# An antibody Fv against a bacterial nucleotidyl transferase domain

Let's begin with the surface our antibody covers on its target, a bacterial polymerase nucleotidyl transferase domain-containing protein. On one side, a helix displays hydrophobic side chains, followed by charged ones. Next to it, strands and loops form an acidic patch, and beyond that lies a rim of mixed character.

Here is the target: MSIPATHILKIRPICAKYGVRSLAIFGSTARGEASSDSDVDMLVTFSRPVSFLTLVALERELTEMLGREVDLQTEAALSPYLRDRILKDRQVVYAA

And here is the starting Fv: VH: QVQLVQSGAEVKKPGASVKVSCKASGYIITVYSLNWMRQAPGQGLEWMGWIQRYAIDITYADKFQGRVTFTLDTSISTAYMELSRLRSDDTAVYYCARNKGFELLPPKYWGQGTLVTVSS VL: DVVMTQSPLSLPVTLGQPASISCRSSQSLLNSDGTNALHWYLQKPGQSPQLLIYLASIRASGVPDRFSGSGSGTDFTLKISRVEAEDVGVYYCMQNVQGTITFGQGTKLEIK

A model of the two together, with the target as the first chain:
Amino acid sequence: MSIPATHILKIRPICAKYGVRSLAIFGSTARGEASSDSDVDMLVTFSRPVSFLTLVALERELTEMLGREVDLQTEAALSPYLRDRILKDRQVVYAA
Amino acid sequence: QVQLVQSGAEVKKPGASVKVSCKASGYIITVYSLNWMRQAPGQGLEWMGWIQRYAIDITYADKFQGRVTFTLDTSISTAYMELSRLRSDDTAVYYCARNKGFELLPPKYWGQGTLVTVSS
Amino acid sequence: DVVMTQSPLSLPVTLGQPASISCRSSQSLLNSDGTNALHWYLQKPGQSPQLLIYLASIRASGVPDRFSGSGSGTDFTLKISRVEAEDVGVYYCMQNVQGTITFGQGTKLEIK
Repeated sequence: MSIPATHILKIRPICAKYGVRSLAIFGSTARGEASSDSDVDMLVTFSRPVSFLTLVALERELTEMLGREVDLQTEAALSPYLRDRILKDRQVVYAA
Repeated sequence: QVQLVQSGAEVKKPGASVKVSCKASGYIITVYSLNWMRQAPGQGLEWMGWIQRYAIDITYADKFQGRVTFTLDTSISTAYMELSRLRSDDTAVYYCARNKGFELLPPKYWGQGTLVTVSS
Repeated sequence: DVVMTQSPLSLPVTLGQPASISCRSSQSLLNSDGTNALHWYLQKPGQSPQLLIYLASIRASGVPDRFSGSGSGTDFTLKISRVEAEDVGVYYCMQNVQGTITFGQGTKLEIK
């Protein structure tokens, strides 16, 4: 299962509000293996550094908009061992 | 969806070891931190330790230091907890639990639990 | 170790009435980023624990708005505005301020 295009369009104003440079889906949802009510793994980058409170607020707002739990990760926090695999398989849903 | 499926119940004698498995699906097992907890019958929750995301560190709670080992087999998306020199007060339900999003966030996804009974 | 102390340990409540559970820590749970590393779980009979509230006051997805969390530093409170039958179980506070985890003793909520 993927995320509907209408929901992807609603992501844009949230991303703009938080200064997101890019937002992508990875994991089972990006591979089309997730059910429609499965949690969504997301990878985020920002134009400028943000606080942990901002990250939590973004994660919660995305969760509320999608109606599905979002598990947000920053690109800077990715392990070098997994970075290339995750970046290859991701579905970009926002780019500033 | 994220699922953690644990191995079945075990009955062990004092002095033996037990190895509980936790198979992850719906995510890449190393991307998020994974905790082990236990709960003796009728008692509260007790943290045993964790493997931090990307397996960058393993922490054992002081009470279990020297008796517990956490391992990870990424090829089959499975974590293991091995507890040695078992005693009757190790009788408990053992849980694996994955943290929410960022590693500073708490465990959200829990396995179904594995009952380990230690009796002579 | 950070010691977590809950009160009360037993909480009989009439359906539809409010409930309140206190959690106190032996040291501050305030992270350097301004968040409180205090979380609340409900373990319903026969089930694994489920996350209710994280970072002291944020409801996890799917948790009804009758649940709320408050507090900072060392003193925290979970409130249920109107107790329902499905709220029966054991409530735990939990801290992870320095990466290690400790739980409170649990508060058993029952309908009287």

Nothing here is measured at the bench: the structures and all effects on binding are a model's predictions. We compare each mutant with the current lead, the best design so far. Antibody residues always carry VH or VL, unlabelled residues belong to the target, and numbering runs sequentially along each chain.

## The helix and the acidic patch

We start in CDR-L2 with VL I58F, where the isoleucine rests against R60 on the target helix. The mutant ranks about level with the starting design, which stays our lead. The phenylalanine keeps R60 and reaches V56, and VL Y54 gains a hydrogen bond to R60. Some VH contacts slip away, perhaps offsetting those gains.

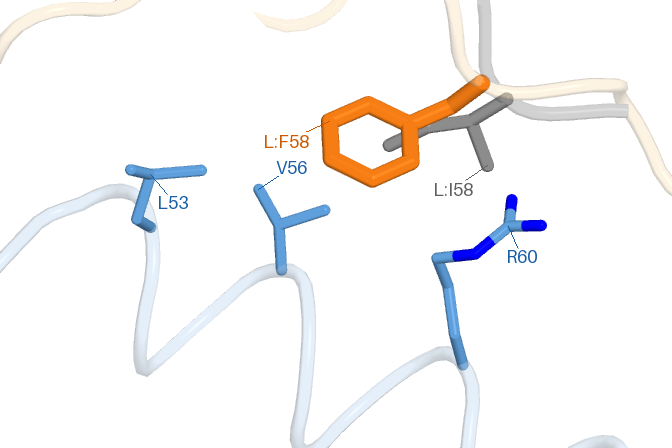
VL I58F is shown with the old side chain in gray, the new one in orange, and target L53, V56 and R60 in blue. The close-ups each come from a single predicted structure, whose polar contacts are dashed; the text goes by what most predictions agree on, which may be fewer bonds.

Over in CDR-H3, VH F102K puts lysine in place of a ring nestled against F52, L55 and L72. Predicted affinity falls steeply, so we keep the phenylalanine. The model cannot place this mutant reliably, but a likely cost is bringing a charge into hydrophobic surroundings.

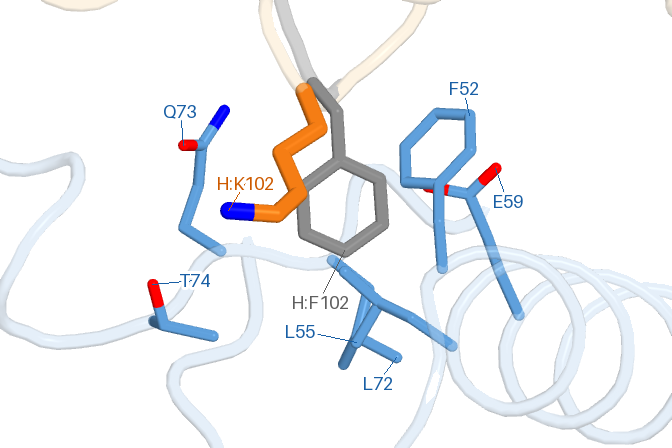
VH F102K is shown with target F52, L55, E59 and L72.

With VH K108N, we change a lysine that lies along E69 and forms a salt bridge with it. The predicted effect is strongly negative, and the lysine stays. We have no dependable structure to inspect, though asparagine, being short and neutral, presumably cannot replace that charge pairing.

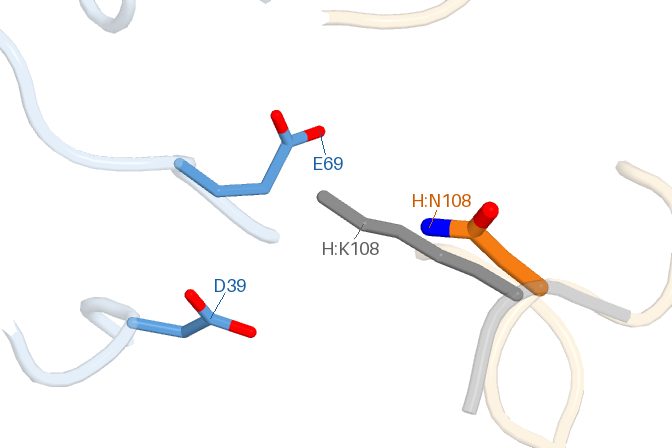
VH K108N appears with target D39 and E69.

Now take VH L105E, at a leucine that leans on the ring of F52. This mutant ranks far lower and is dropped. Its binding geometry is uncertain, but a carboxylate is probably a poor substitute for hydrocarbon against an aromatic face.

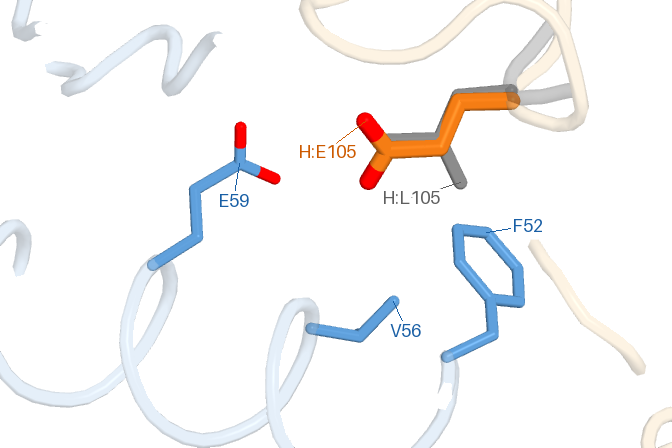
Target F52, V56 and E59 accompany VH L105E.

Two mutations come together in VH Y32S and VL T35I. The tyrosine hydrogen-bonds to D41 and lies against D41, D71 and Q73, while the threonine touches F52 and L53. Predicted affinity falls, and neither is kept. Serine may be too short to do the tyrosine's job, but with no trustworthy pose and both changes made at once, we cannot assign the blame.

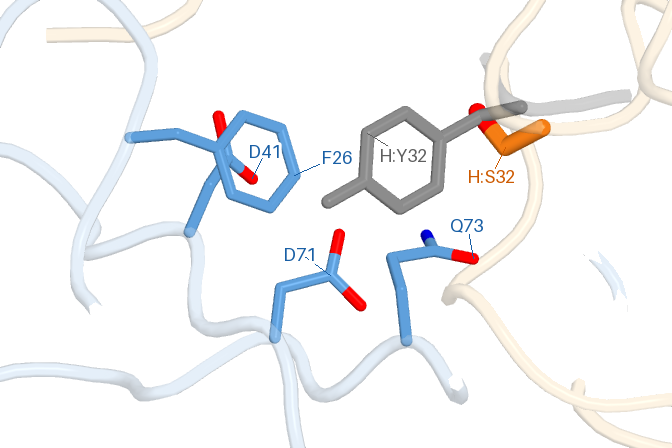
VH Y32S is drawn with target F26, D41, D71 and Q73.

We return to the ring that meets F52, L55 and L72, this time with VH F102L. The mutant ranks higher and becomes the current lead. Leucine retains those partners and adds V56, which VL Y54 now touches too, although some CDR-H1 packing is lost. A branched aliphatic chain may fit this hydrophobic spot better than a flat ring.

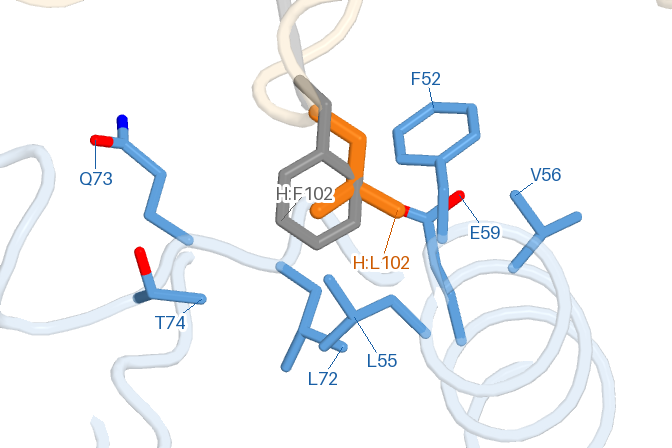
VH F102L is shown among target F52, L55, V56 and L72.

What about VH L102S, which exchanges that leucine, in contact with F52, L55, V56 and L72, for serine? Predicted affinity falls sharply, and we hold on to leucine. No reliable arrangement emerges. Taken with the lysine result, this suggests that the position needs a substantial nonpolar side chain.

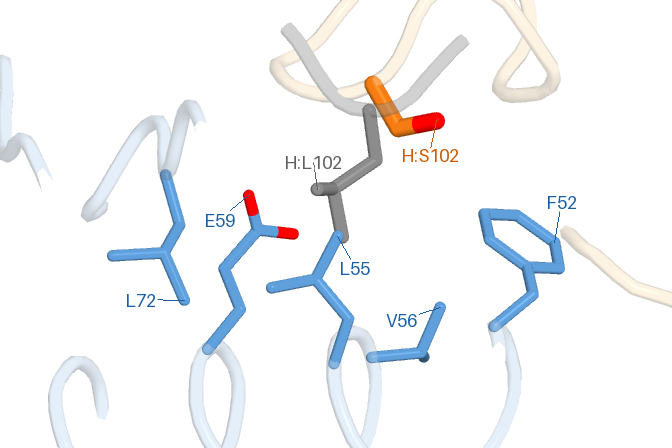
VH L102S appears beside target F52, L55, V56 and L72.

## Along the helix and into the adjoining loop

VL S61Y changes a CDR-L2 serine that, in the current lead, hydrogen-bonds to E69. The predicted effect is positive, so we carry the tyrosine forward. It spreads across T63, G67, R68 and E69 and hydrogen-bonds to the backbone of G67. The likely advantage is reach: the ring covers loop surface that serine cannot, while still offering a hydroxyl.

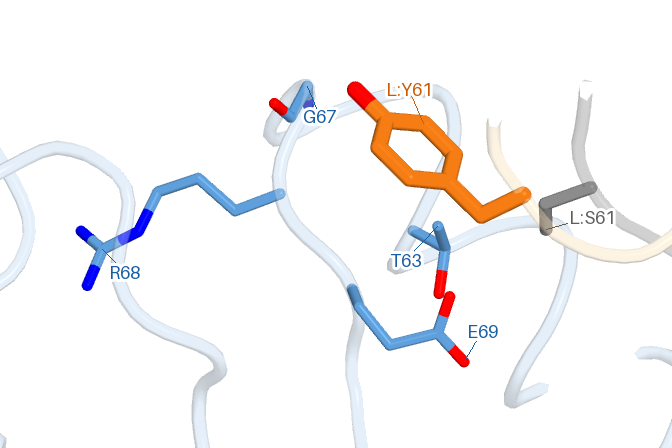
VL S61Y is drawn with target T63, G67, R68 and E69.

Next we pair VH L104Q with VL A37M. The leucine sits against F52, and the alanine has no lasting contact with the target. Predicted affinity rises, and both mutations join the current lead. Glutamine still meets F52, while methionine finds no steady target partner. Elsewhere, VL L55 picks up F52 as VH L102 lets go of it, and VH K100 trades a salt bridge with D71 for a hydrogen bond to the V70 backbone. The loops may be settling differently, but we cannot credit either mutation alone.

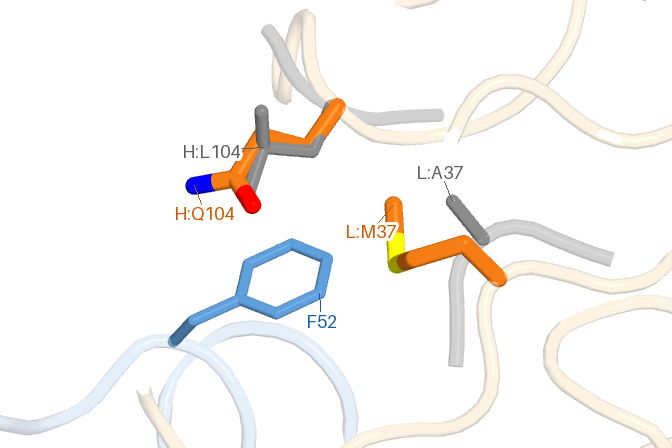
VH L104Q and VL A37M are shown with target F52.

That brings us to VL L55E, at the leucine now touching both F52 and V56. The mutant ranks much lower, and the leucine remains. Glutamate holds F52 but loses V56, and VH L102 comes away from its packing against L72. The cost plausibly comes from stripping water off a charge beside the helix's hydrophobic face.

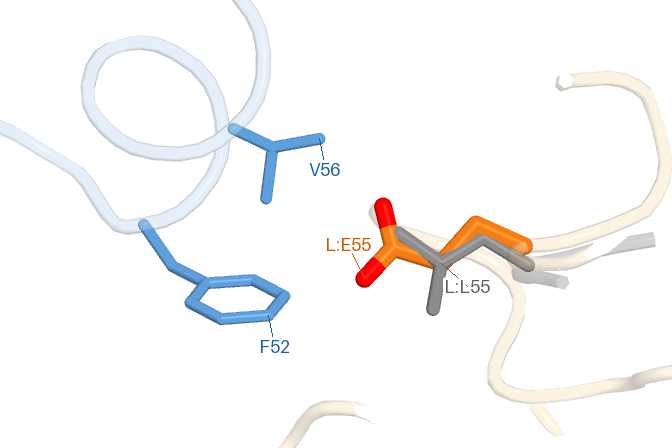
Target F52 and V56 are drawn with VL L55E.

## The edges of the interface

Out on the rim, VH I28T replaces a CDR-H1 isoleucine resting on R85. Predicted affinity is essentially unchanged, and the lead stays as it is. Threonine makes no persistent target contact, which suggests that the packing against R85 contributes little.

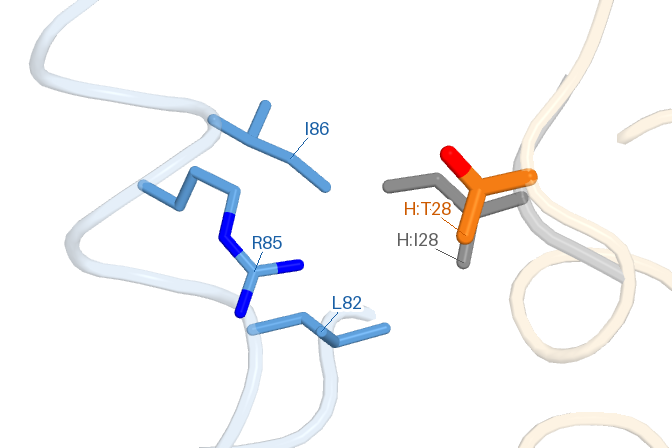
VH I28T appears with target L82, R85 and I86.

In CDR-L1, VL N31D alters an asparagine that only grazes F52. The predicted effect is neutral, and the mutation is not adopted. Aspartate has no stable target partner, so its charge can probably stay in water at little cost.

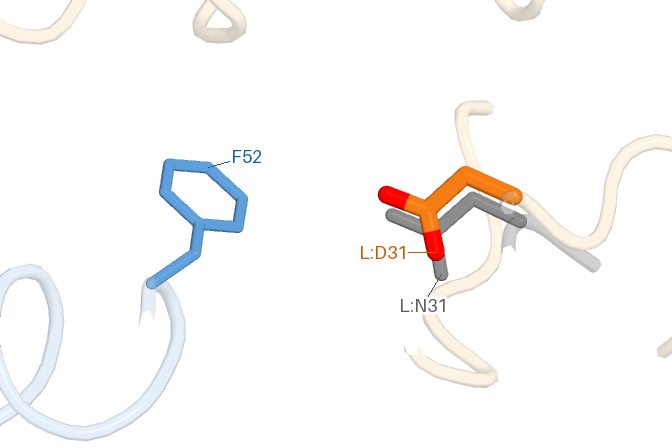
VL N31D is shown with target F52.

With VL I58L, we revisit the isoleucine lying against R60. This mutant ranks higher and takes over as the current lead. Leucine touches the same arginine, while VL Y54 and the backbone of VL R59 gain hydrogen bonds to it. Moving the side chain's branch point may help those neighbors settle. Remember, though, that the VL Y54 bond also appears with phenylalanine, in an earlier lead and without benefit, so that bond alone is an incomplete explanation.

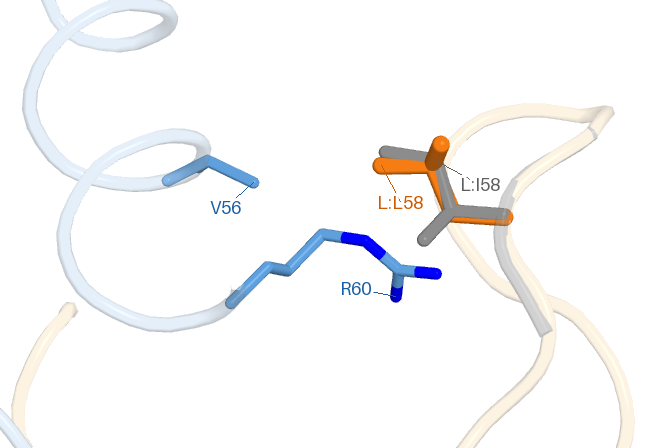
VL I58L is drawn beside target V56 and R60.

## Beneath CDR-H3

VH L105G removes the side chain of a leucine pressed against F52. Predicted affinity falls a long way, and we keep the lead. Glycine scarcely reaches the ring, and VH Y54 loses L78 and S79 while picking up Y81. Lost packing and a more flexible loop could both contribute.

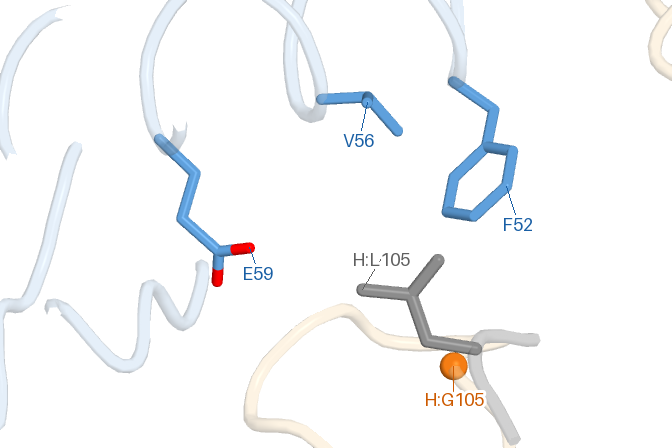
VH L105G appears with target F52, V56 and E59.

Now consider VH G101N together with VL T35V. The glycine's backbone hydrogen-bonds to D71, and the threonine contacts F52 and L53. The predicted effect is heavily negative, so both are discarded. Valine keeps the threonine's partners. Asparagine touches D71 and hydrogen-bonds to E59 and the L72 backbone, but the glycine's bond disappears, as do the VH R98 salt bridge with D71 and the VH Y32 bond to D41. A side chain here may crowd the polar network, although this pair cannot isolate the cause.

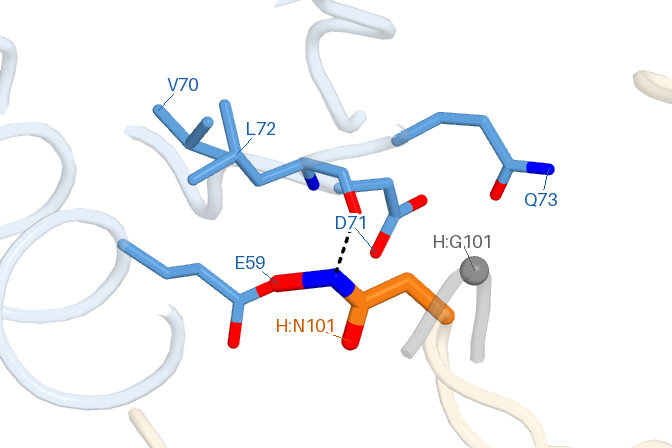
VH G101N is shown with target E59, D71 and L72.

VH L105N puts an amide where leucine meets F52. The mutant ranks far lower and is set aside. Asparagine still touches F52 and even hydrogen-bonds to E59, so the contacts alone don't explain the drop. Since glutamate and glycine also fare badly, the position probably needs hydrophobic bulk, which a new hydrogen bond does not replace.

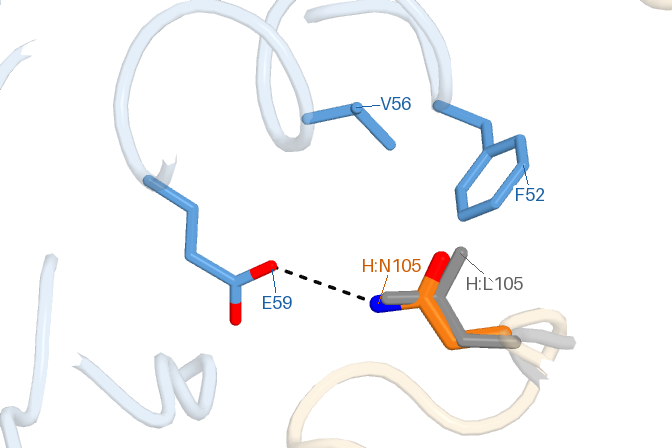
Target F52, V56 and E59 are drawn with VH L105N.

## The whole interface

The best design of the series carries VH F102L and VH L104Q, along with VL A37M, VL I58L and VL S61Y. It ranks far higher than the start, and its interface is modelled with confidence.

Here is its sequence: VH: QVQLVQSGAEVKKPGASVKVSCKASGYIITVYSLNWMRQAPGQGLEWMGWIQRYAIDITYADKFQGRVTFTLDTSISTAYMELSRLRSDDTAVYYCARNKGLEQLPPKYWGQGTLVTVSS VL: DVVMTQSPLSLPVTLGQPASISCRSSQSLLNSDGTNMLHWYLQKPGQSPQLLIYLASLRAYGVPDRFSGSGSGTDFTLKISRVEAEDVGVYYCMQNVQGTITFGQGTKLEIK

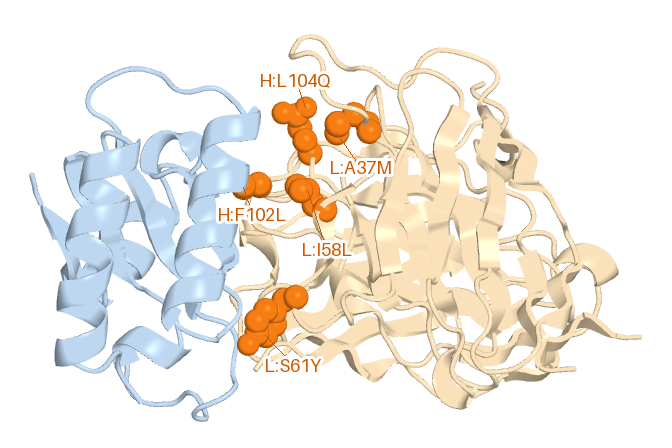
The whole complex shows the target in pale blue and the Fv in pale orange, with side chains that differ from the start as orange spheres.

So what does this target want? Against F52, L55, V56 and L72, the predictions favor hydrophobic side chains, namely VH L102, VH L105 and VL L55. Nearby, VH Q104 is acceptable, at least alongside VL M37. Further along, they favor VL L58 against R60, and the long, hydroxyl-bearing ring of VL Y61 over the G67 loop.

At the acidic patch, the favored design offers positive charges and hydrogen bonds. VH K108 pairs with E69, and VH R98 and VH K100 form salt bridges too, though neither is varied here. VH Y32 and the compact VH G101 look worth keeping, on the evidence of paired mutations only. At the edges, VH I28 and VL N31 appear more forgiving.

Above all, the predictions argue against removing the charge opposite E69, and against putting charged, small or polar residues in place of the leucines that cover the helix's hydrophobic face.